# Designing an antibody against PrrA

PrrA is a transcriptional regulatory protein from Bacillota, and the sequence used here may be a single domain of it. The site of interest spans helices, strands and nearby loops.

Target sequence: MPETMTFGEVTVDFSGYAARDREGKIDLTPREIDLLRLFVEHKGLVLTRNQILDELWGDDNPIIDRTVDTYVKNLRKKLRLDCLVTVKGIGYKFEVGR

Starting antibody Fv: VH: QVQLVQSGAEVKKPGASVKVSCKASGYTFIEYAMHWVRQAPGQGLEWIGYIVPGDGSKYYNQKFKNRVTMTRDTSTSTAYMELSRLRSEDTAVYYCAREDSDDDLLEYGMDIWGQGTTLTVSS VL: DIQMTQSPSSLSASVGDRVTITCKASQSLDLNGTNVLNWYQQKPGKAPKLLIYAASKLQSGVPSRFSGSGSGTDFTLTISPVQAEDFATYYCQQMLKKPYTFGAGTKLELK

Predicted starting complex, target first:
Amino acid sequence: MPETMTFGEVTVDFSGYAARDREGKIDLTPREIDLLRLFVEHKGLVLTRNQILDELWGDDNPIIDRTVDTYVKNLRKKLRLDCLVTVKGIGYKFEVGR
Amino acid sequence: QVQLVQSGAEVKKPGASVKVSCKASGYTFIEYAMHWVRQAPGQGLEWIGYIVPGDGSKYYNQKFKNRVTMTRDTSTSTAYMELSRLRSEDTAVYYCAREDSDDDLLEYGMDIWGQGTTLTVSS
Amino acid sequence: DIQMTQSPSSLSASVGDRVTITCKASQSLDLNGTNVLNWYQQKPGKAPKLLIYAASKLQSGVPSRFSGSGSGTDFTLTISPVQAEDFATYYCQQMLKKPYTFGAGTKLELK
Repeated sequence: MPETMTFGEVTVDFSGYAARDREGKIDLTPREIDLLRLFVEHKGLVLTRNQILDELWGDDNPIIDRTVDTYVKNLRKKLRLDCLVTVKGIGYKFEVGR
Repeated sequence: QVQLVQSGAEVKKPGASVKVSCKASGYTFIEYAMHWVRQAPGQGLEWIGYIVPGDGSKYYNQKFKNRVTMTRDTSTSTAYMELSRLRSEDTAVYYCAREDSDDDLLEYGMDIWGQGTTLTVSS
Repeated sequence: DIQMTQSPSSLSASVGDRVTITCKASQSLDLNGTNVLNWYQQKPGKAPKLLIYAASKLQSGVPSRFSGSGSGTDFTLTISPVQAEDFATYYCQQMLKKPYTFGAGTKLELK
């Protein structure tokens, strides 16, 4: 797992819990960075909403599965990602970049 | 054509159990969550819970949590709902309903419904 | 739980009328700019039929005389002009927070 990664014009520092582009700091919460890290660590694999909730919120989390959808939407918007794809009815996948 | 076909009407005594089936056709079963909703005579709609056929995960309305079990068989594209320890208040029409959603736009709706299964619970 | 209050409980209309039905949620239904509010039509002996999702978006195959509006806690279904086949019961539903609750319904009757 690299310390930093670049997604288009955005650089994310996973160790420093920070993100930036050429306009400056991008405000990500620690949970949003942890979610992105989880996807990068599992590139090419589909993660179900329950898998994501278990990893980031622990075993006692099933009340609000729409929380995952909201976090993914926020990551896509804040980082302008096109590599985080929806697999309908199953979950989400980080597509392996070129 | 997309459709949900449910099992036939049931008559049960208090204390018994019922298992209702919902067979899906015309679409990819594992791509859509399946909800169960009931409607007592002359009453409105009450959500019971859902199952995600892709991984079998499920969530039950707490009102029913100790009495309802939802399962599915992906090889036959069929969802099931079992309700136990039946009471007269469980007399209702029970519907299965497919959720169509757009996770990117955060849009969710029950777009296809089964025809309903009438359950009568009487002594 | 999110309570859904519909009004009126029933109303009468003639073919050609404009009718409005309201739905009020006990909590905001906004999820990142989308209001997670649906409208369904149900005729006697039939399953509900989805009309409107995301508060204002028309389901495929539903006539454009149906429209939805509102945000936050206050929502409206409008039928204009009412047709003979629109006499039915209408339910709003939130799908933001489990349990996914419905309004009590509004019965639209022929005057």

All structures and outcomes here are computed, with nothing measured by experiment. Numbering runs sequentially along each chain. Each variant applies several swaps to the parent sequence, the best design so far, and is compared with it. The starting design has no reliably modelled position on the target.

## The heavy-chain and light-chain binding loops

What do heavy-chain Y59I/Y108Q and light-chain M95W do?

Prediction: The variant ranks lower and is dropped. It removes aromatic rings from CDR-H2 and CDR-H3 and adds one to CDR-L3, but neither design docks reliably, so contacts cannot explain the result.

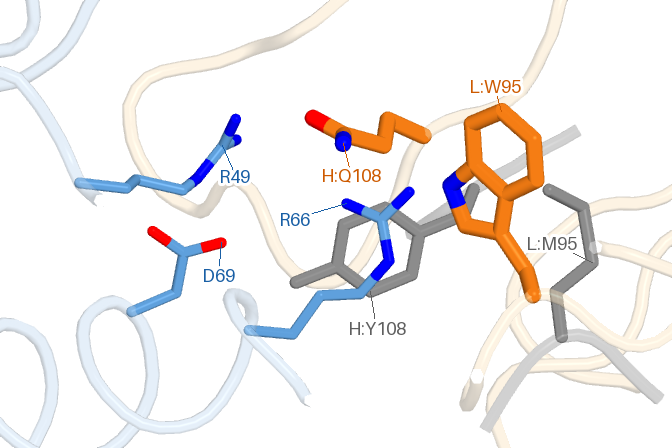
Heavy-chain Y108Q and light-chain M95W, with old side chains gray, new ones orange, and target Arg49, Arg66 and Asp69 blue. Each close-up shows one of several predicted models, with close polar atoms joined by dashes; the text goes by what most predictions agree on, which may be fewer bonds.

How do heavy-chain S101D and light-chain K98F fare?

Prediction: These swaps are expected to reduce affinity, so the starting design stays. CDR-H3 gains an acid and CDR-L3 trades a positive charge for a ring. Placement remains too uncertain to suggest a cause.

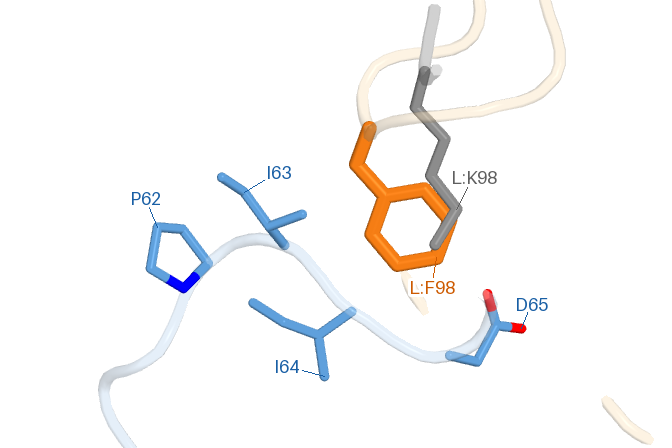
Light-chain K98F with target Pro62, Ile63, Ile64 and Asp65.

What follows from heavy-chain L105D and light-chain N32S?

Prediction: This variant ranks higher and becomes the parent sequence. A defined pose emerges, in which heavy-chain Asp105 in CDR-H3 grazes target Lys73, and light-chain Ser32 in CDR-L1 brushes target Thr70 and Lys73. An acid near a lysine may help, though such faint contacts explain little.

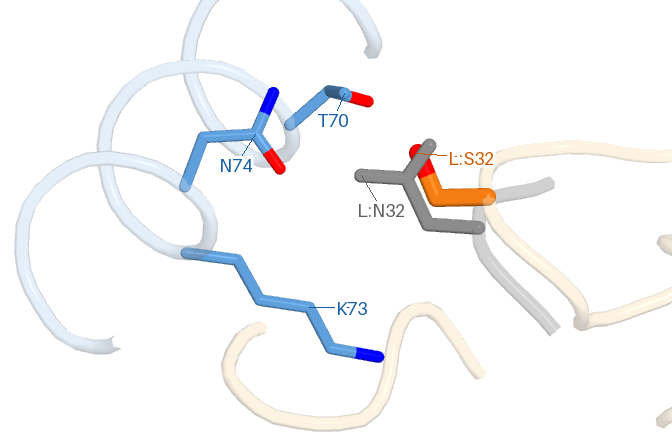
Light-chain N32S with target Thr70, Lys73 and Asn74.

What happens with heavy-chain V52Y/L106N and light-chain L31E?

Prediction: A weaker binder is expected, and the swaps are discarded. In the parent sequence, heavy-chain Val52 skims target Gly89, heavy-chain Leu106 rests against target Asp69 and Lys73, and light-chain Leu31 lies on target Arg66. The variant has no dependable pose. Leucines may cover the carbon portions of these charged side chains better than polar replacements do.

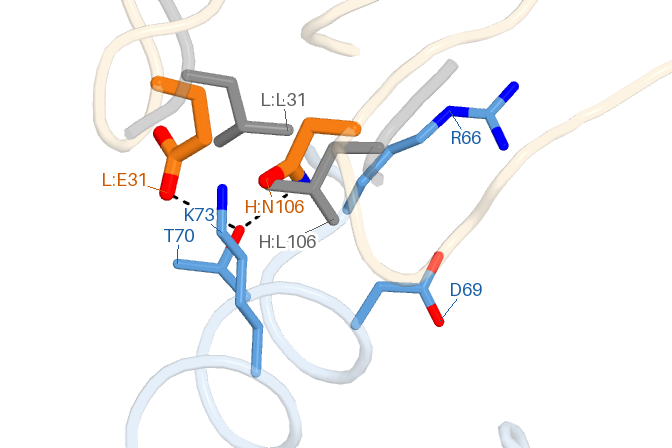
Heavy-chain L106N and light-chain L31E with target Arg66, Asp69 and Lys73.

What is the effect of light-chain M95L/K97R in CDR-L3?

Prediction: The pair is expected to enhance affinity and is carried forward. Light-chain Leu95 keeps the backbone hydrogen bond that methionine made to target Arg66. Light-chain Arg97 lightly touches target Ile63 as well as Ile64, which lysine already reached. These small differences do not explain the gain.

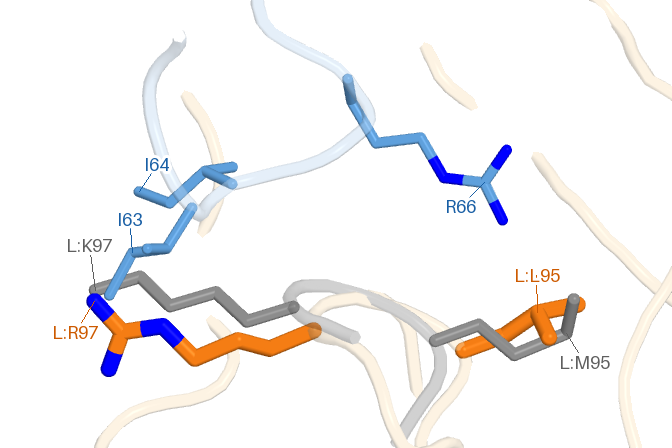
Light-chain M95L/K97R with target Ile63, Ile64 and Arg66.

## Around target Arg49, Asp65 and Asp69

How do heavy-chain V52R/D103E and light-chain K98T compare with the parent sequence?

Prediction: The variant ranks higher, and all its swaps are kept. Where valine only skimmed target Gly89, heavy-chain Arg52 in CDR-H2 packs against target Arg49 and forms a salt bridge with Asp65, despite the positive charges of target Arg49 and Arg66 nearby. Light-chain Thr98 gives up lysine's bridge to target Asp65 and settles against Ile64.

In CDR-H3, heavy-chain Glu103 retains the salt bridge to target Arg49, adds a hydrogen bond to the Gly89 backbone, and no longer holds its charge close to Asp69. Its extra length may ease repulsion. Elsewhere, heavy-chain Tyr59 gains packing on target Ile64 and Asp65 and a hydrogen bond to the latter's backbone, while light-chain Leu95 loses its bond to target Arg66. No swap can take sole credit.

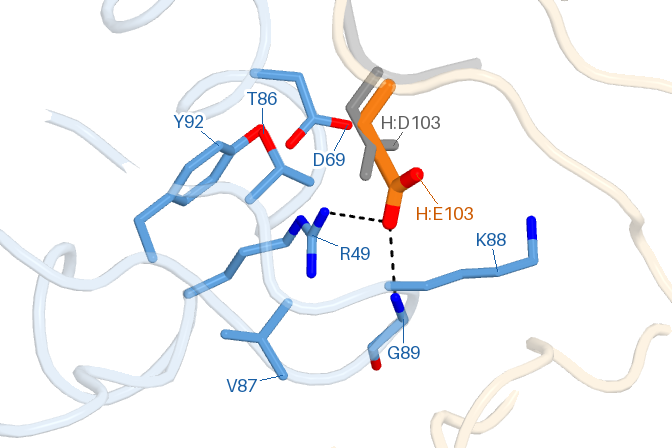
Heavy-chain D103E with target Arg49, Asp69, Thr86 and Gly89.

What do heavy-chain D55Y/D104S bring?

Prediction: They are expected to reduce affinity and are left behind. Heavy-chain Tyr55 turns faint contacts into packing on target Thr48, Asn50 and Ile90, with a hydrogen bond to Asp65. However, heavy-chain Ser104 lacks aspartate's salt bridge to target Arg76 and hydrogen bond to Thr86. That loss may outweigh the added packing.

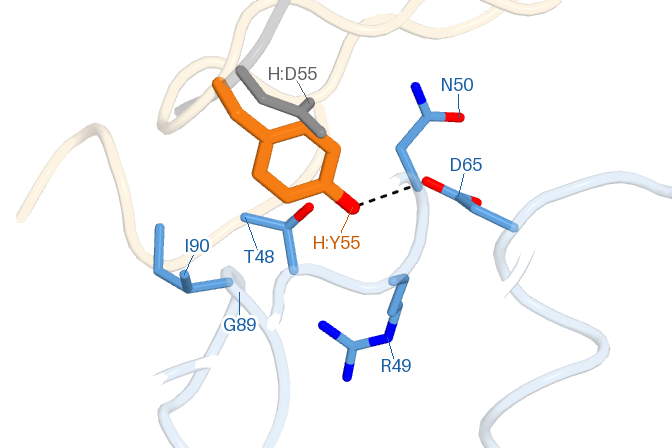
Heavy-chain D55Y with target Thr48, Asn50, Asp65 and Ile90.

Where does heavy-chain R52Y/Y108N rank?

Prediction: It ranks far lower, and the parent sequence stands. The swaps remove heavy-chain Arg52, the partner of target Asp65, and heavy-chain Tyr108, which lay against target Arg66 and hydrogen-bonded to Asp69. The antibody can no longer be placed with confidence, and either loss could be responsible.

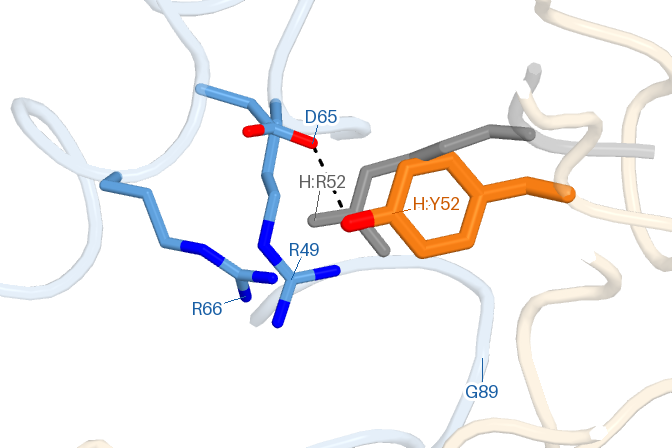
Heavy-chain R52Y with target Arg49, Asp65, Arg66 and Gly89.

What comes of heavy-chain Y32W/E103Y/D104Y?

Prediction: This is expected to be a much weaker binder and is set aside. Heavy-chain Trp32 meets target Lys88 as tyrosine did. Heavy-chain Tyr103 and Tyr104 lie against target Arg49 and Arg76 respectively, but the acids' salt bridges and hydrogen bonds disappear. Neutral rings appear to be poor substitutes for negative charge here.

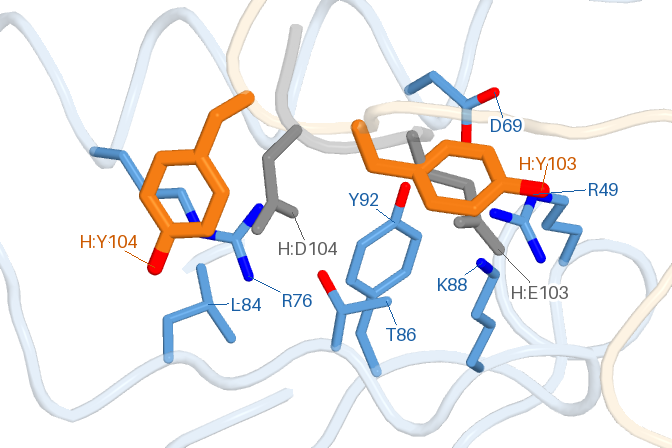
Heavy-chain E103Y/D104Y with target Arg49, Asp69, Arg76 and Thr86.

How does the design respond to heavy-chain Y108L and light-chain L31V?

Prediction: A large reduction in affinity is expected, so neither swap is kept. Heavy-chain Leu108 still contacts target Arg66 but has no hydroxyl to bond with Asp69. Light-chain Val31 sits more closely against target Thr70 than leucine did. The pose shifts and other heavy-chain contacts with target Asp65 and Ile90 are lost, suggesting that the tyrosine helps orient the antibody.

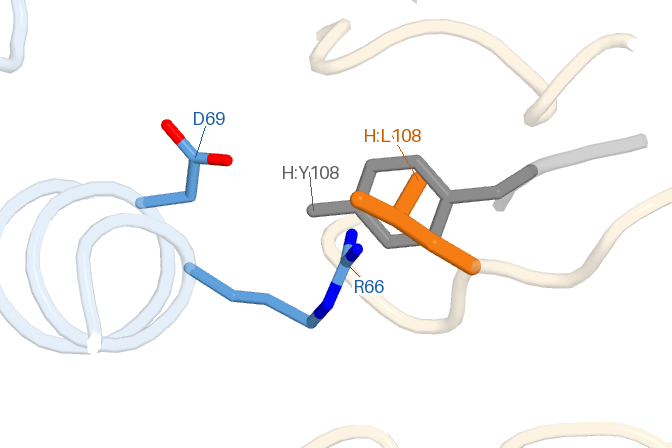
Heavy-chain Y108L with target Arg66 and Asp69.

## Along target Ile64 and Asp65

What happens with heavy-chain E31V/R52E/M110I?

Prediction: The variant ranks lower and is not adopted. Heavy-chain Val31 firms up a faint contact with target Lys88, and heavy-chain position 110 makes no lasting contact either way. Heavy-chain Glu52 disengages, plausibly because an acid cannot pair with target Asp65 as arginine did. Heavy-chain Tyr50 and Tyr59 also lose their hydrogen bonds to that residue.

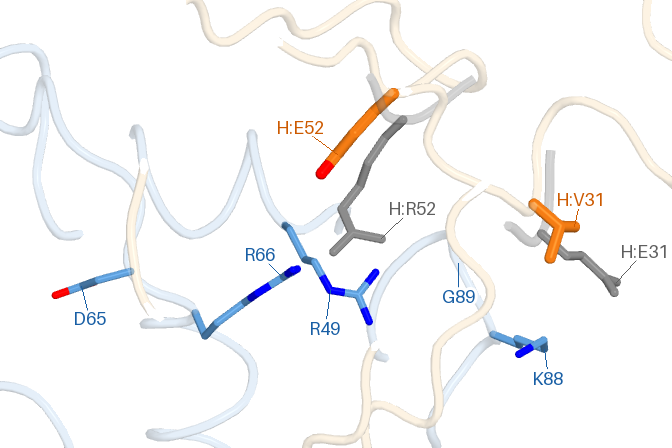
Heavy-chain E31V/R52E with target Arg49, Asp65, Arg66 and Lys88.

What does light-chain T98Y/Y100T do?

Prediction: It is expected to reduce affinity sharply, leaving the parent sequence in place. Light-chain Tyr98 reaches beyond target Ile64 to pack on Ile63 and bond with the backbones of Pro62 and Asp65. Light-chain Thr100, however, loses tyrosine's packing and hydrogen bond with target Arg66. The antibody shifts, making new CDR-H3 contacts with that arginine but losing CDR-H1 packing. Threonine may be too short to support the original arrangement.

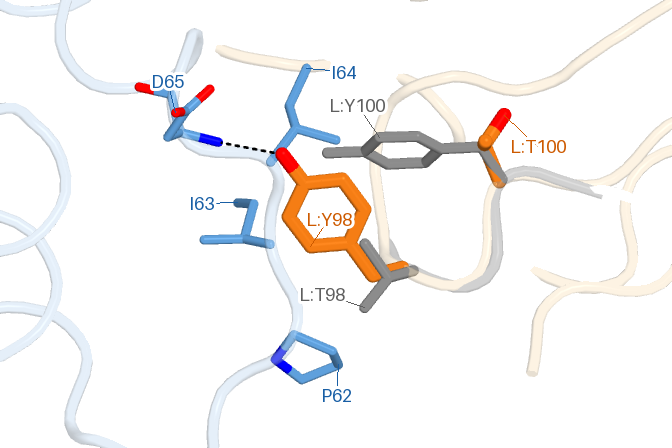
Light-chain T98Y/Y100T with target Pro62 through Asp65, the old binder laid onto the new pose.

How do heavy-chain R52I/M110L and light-chain S32D fare?

Prediction: Together they rank far lower and are dropped. Heavy-chain Ile52 only grazes target Gly89, with no bridge to Asp65, and heavy-chain position 110 still lacks a steady partner. Light-chain Asp32 loses serine's backbone hydrogen bond to target Lys73 and merely brushes Thr70 and Asn74. The missing polar contacts probably contribute.

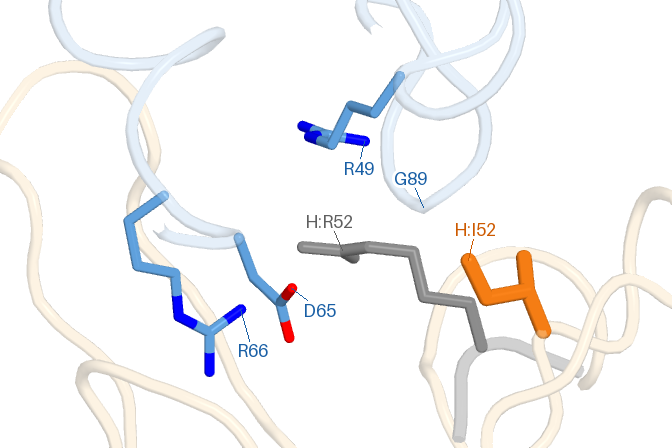
Heavy-chain R52I with target Arg49, Asp65, Arg66 and Gly89.

What if heavy-chain R52Y is paired with light-chain T34L?

Prediction: The result is expected to be a weaker binder and is not kept. Heavy-chain Tyr52 preserves packing on target Arg49 and Asp65, but offers the latter a hydrogen bond in place of a salt bridge. Light-chain Leu34 loses a marginal contact with target Lys73, and heavy-chain Tyr59 lets go of target Asp65. Filling arginine's space without its charge seems insufficient.

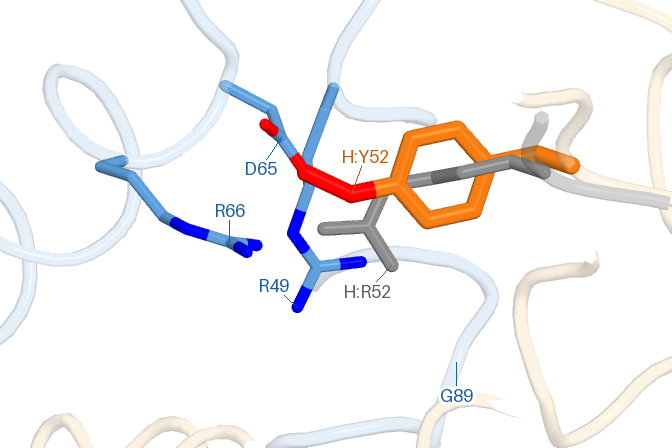
Heavy-chain R52Y with target Arg49, Asp65, Arg66 and Gly89.

## The target's Lys88 loop and Arg66

What is the effect of heavy-chain I30S/D100Q?

Prediction: The variant ranks lower, so the parent sequence remains. Heavy-chain Ser30 scarcely reaches target Ile90, against which isoleucine packed, and neutral heavy-chain Gln100 cannot keep aspartate's salt bridge to target Lys88. A new hydrogen bond from heavy-chain Ser101 to that lysine apparently fails to compensate.

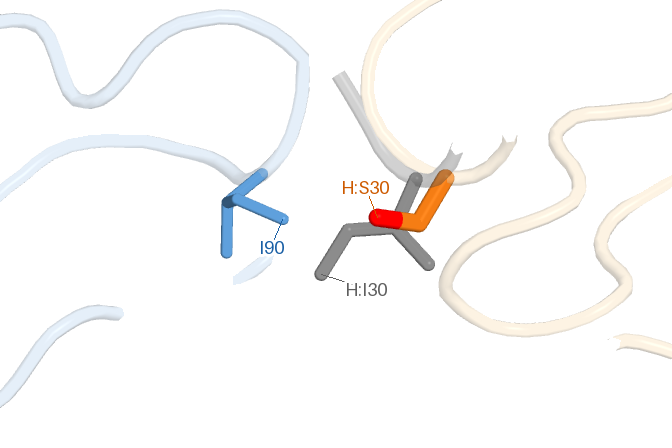
Heavy-chain I30S with target Ile90.

What follows from heavy-chain E99Y/Y108W?

Prediction: A far weaker binder is expected, and the pair is discarded. The new rings lie against target Arg66, but heavy-chain Tyr99 forfeits glutamate's salt bridge to it, and heavy-chain Trp108 loses tyrosine's hydrogen bond to target Asp69. This patch seems to need matched polar groups as well as bulk.

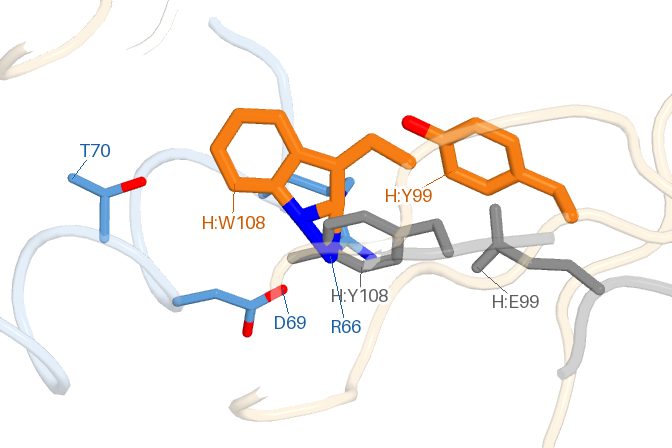
Heavy-chain E99Y/Y108W with target Arg66, Asp69 and Thr70.

Where does heavy-chain Y32A/H35N/S101A rank?

Prediction: It ranks about level with the parent sequence, which is retained. Heavy-chain Ala32 loses the ring's packing on target Lys88, and heavy-chain Asn35 loses a slight touch on target Arg66. Heavy-chain Ala101 keeps the backbone hydrogen bond to target Lys88, which needs no serine hydroxyl. The old side chains may be dispensable, or new contacts, such as heavy-chain Glu103 against that lysine, may offset their loss.

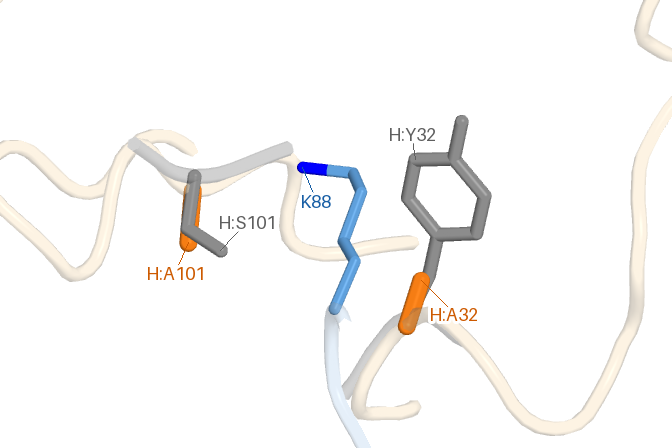
Heavy-chain Y32A/S101A with target Lys88.

## The whole interface

The best design carries heavy-chain V52R/D103E/L105D and light-chain N32S/M95L/K97R/K98T. It ranks far higher than the start, and its interface is predicted with confidence.

Final sequence: VH: QVQLVQSGAEVKKPGASVKVSCKASGYTFIEYAMHWVRQAPGQGLEWIGYIRPGDGSKYYNQKFKNRVTMTRDTSTSTAYMELSRLRSEDTAVYYCAREDSDEDDLEYGMDIWGQGTTLTVSS VL: DIQMTQSPSSLSASVGDRVTITCKASQSLDLSGTNVLNWYQQKPGKAPKLLIYAASKLQSGVPSRFSGSGSGTDFTLTISPVQAEDFATYYCQQLLRTPYTFGAGTKLELK

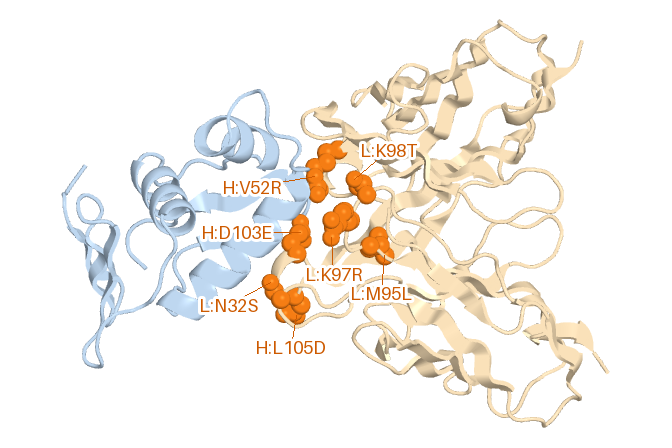
The final complex, with the target pale blue, the binder pale orange and side chains that differ from the start as orange spheres.

## What PrrA wants from a binder

Because swaps always came in groups, preferences at single positions are inferences. The predictions favor an acidic CDR-H3 facing the target's basic residues: heavy-chain Glu99, Asp100, Glu103 and Asp104 pair with target Arg66, Lys88, Arg49 and Arg76, respectively. At target Asp65 they favor a positive partner, heavy-chain Arg52, supported by hydrogen bonds from heavy-chain Tyr50, Ser57 and Tyr59.

Around target Arg66, they favor tyrosines that both pack and hydrogen-bond, at heavy-chain 108 and light-chain 100. Aliphatic side chains appear to suit heavy-chain 30, against target Ile90, and heavy-chain 106, against target Asp69, Thr70 and Lys73. The small light-chain Ser32 and Thr98 fit beside target Lys73 and Ile64.

The predictions argue against neutralizing the paired CDR-H3 acids, removing the positive charge at heavy-chain 52, or replacing the tyrosines beside target Arg66, even when the substitute still packs against the target.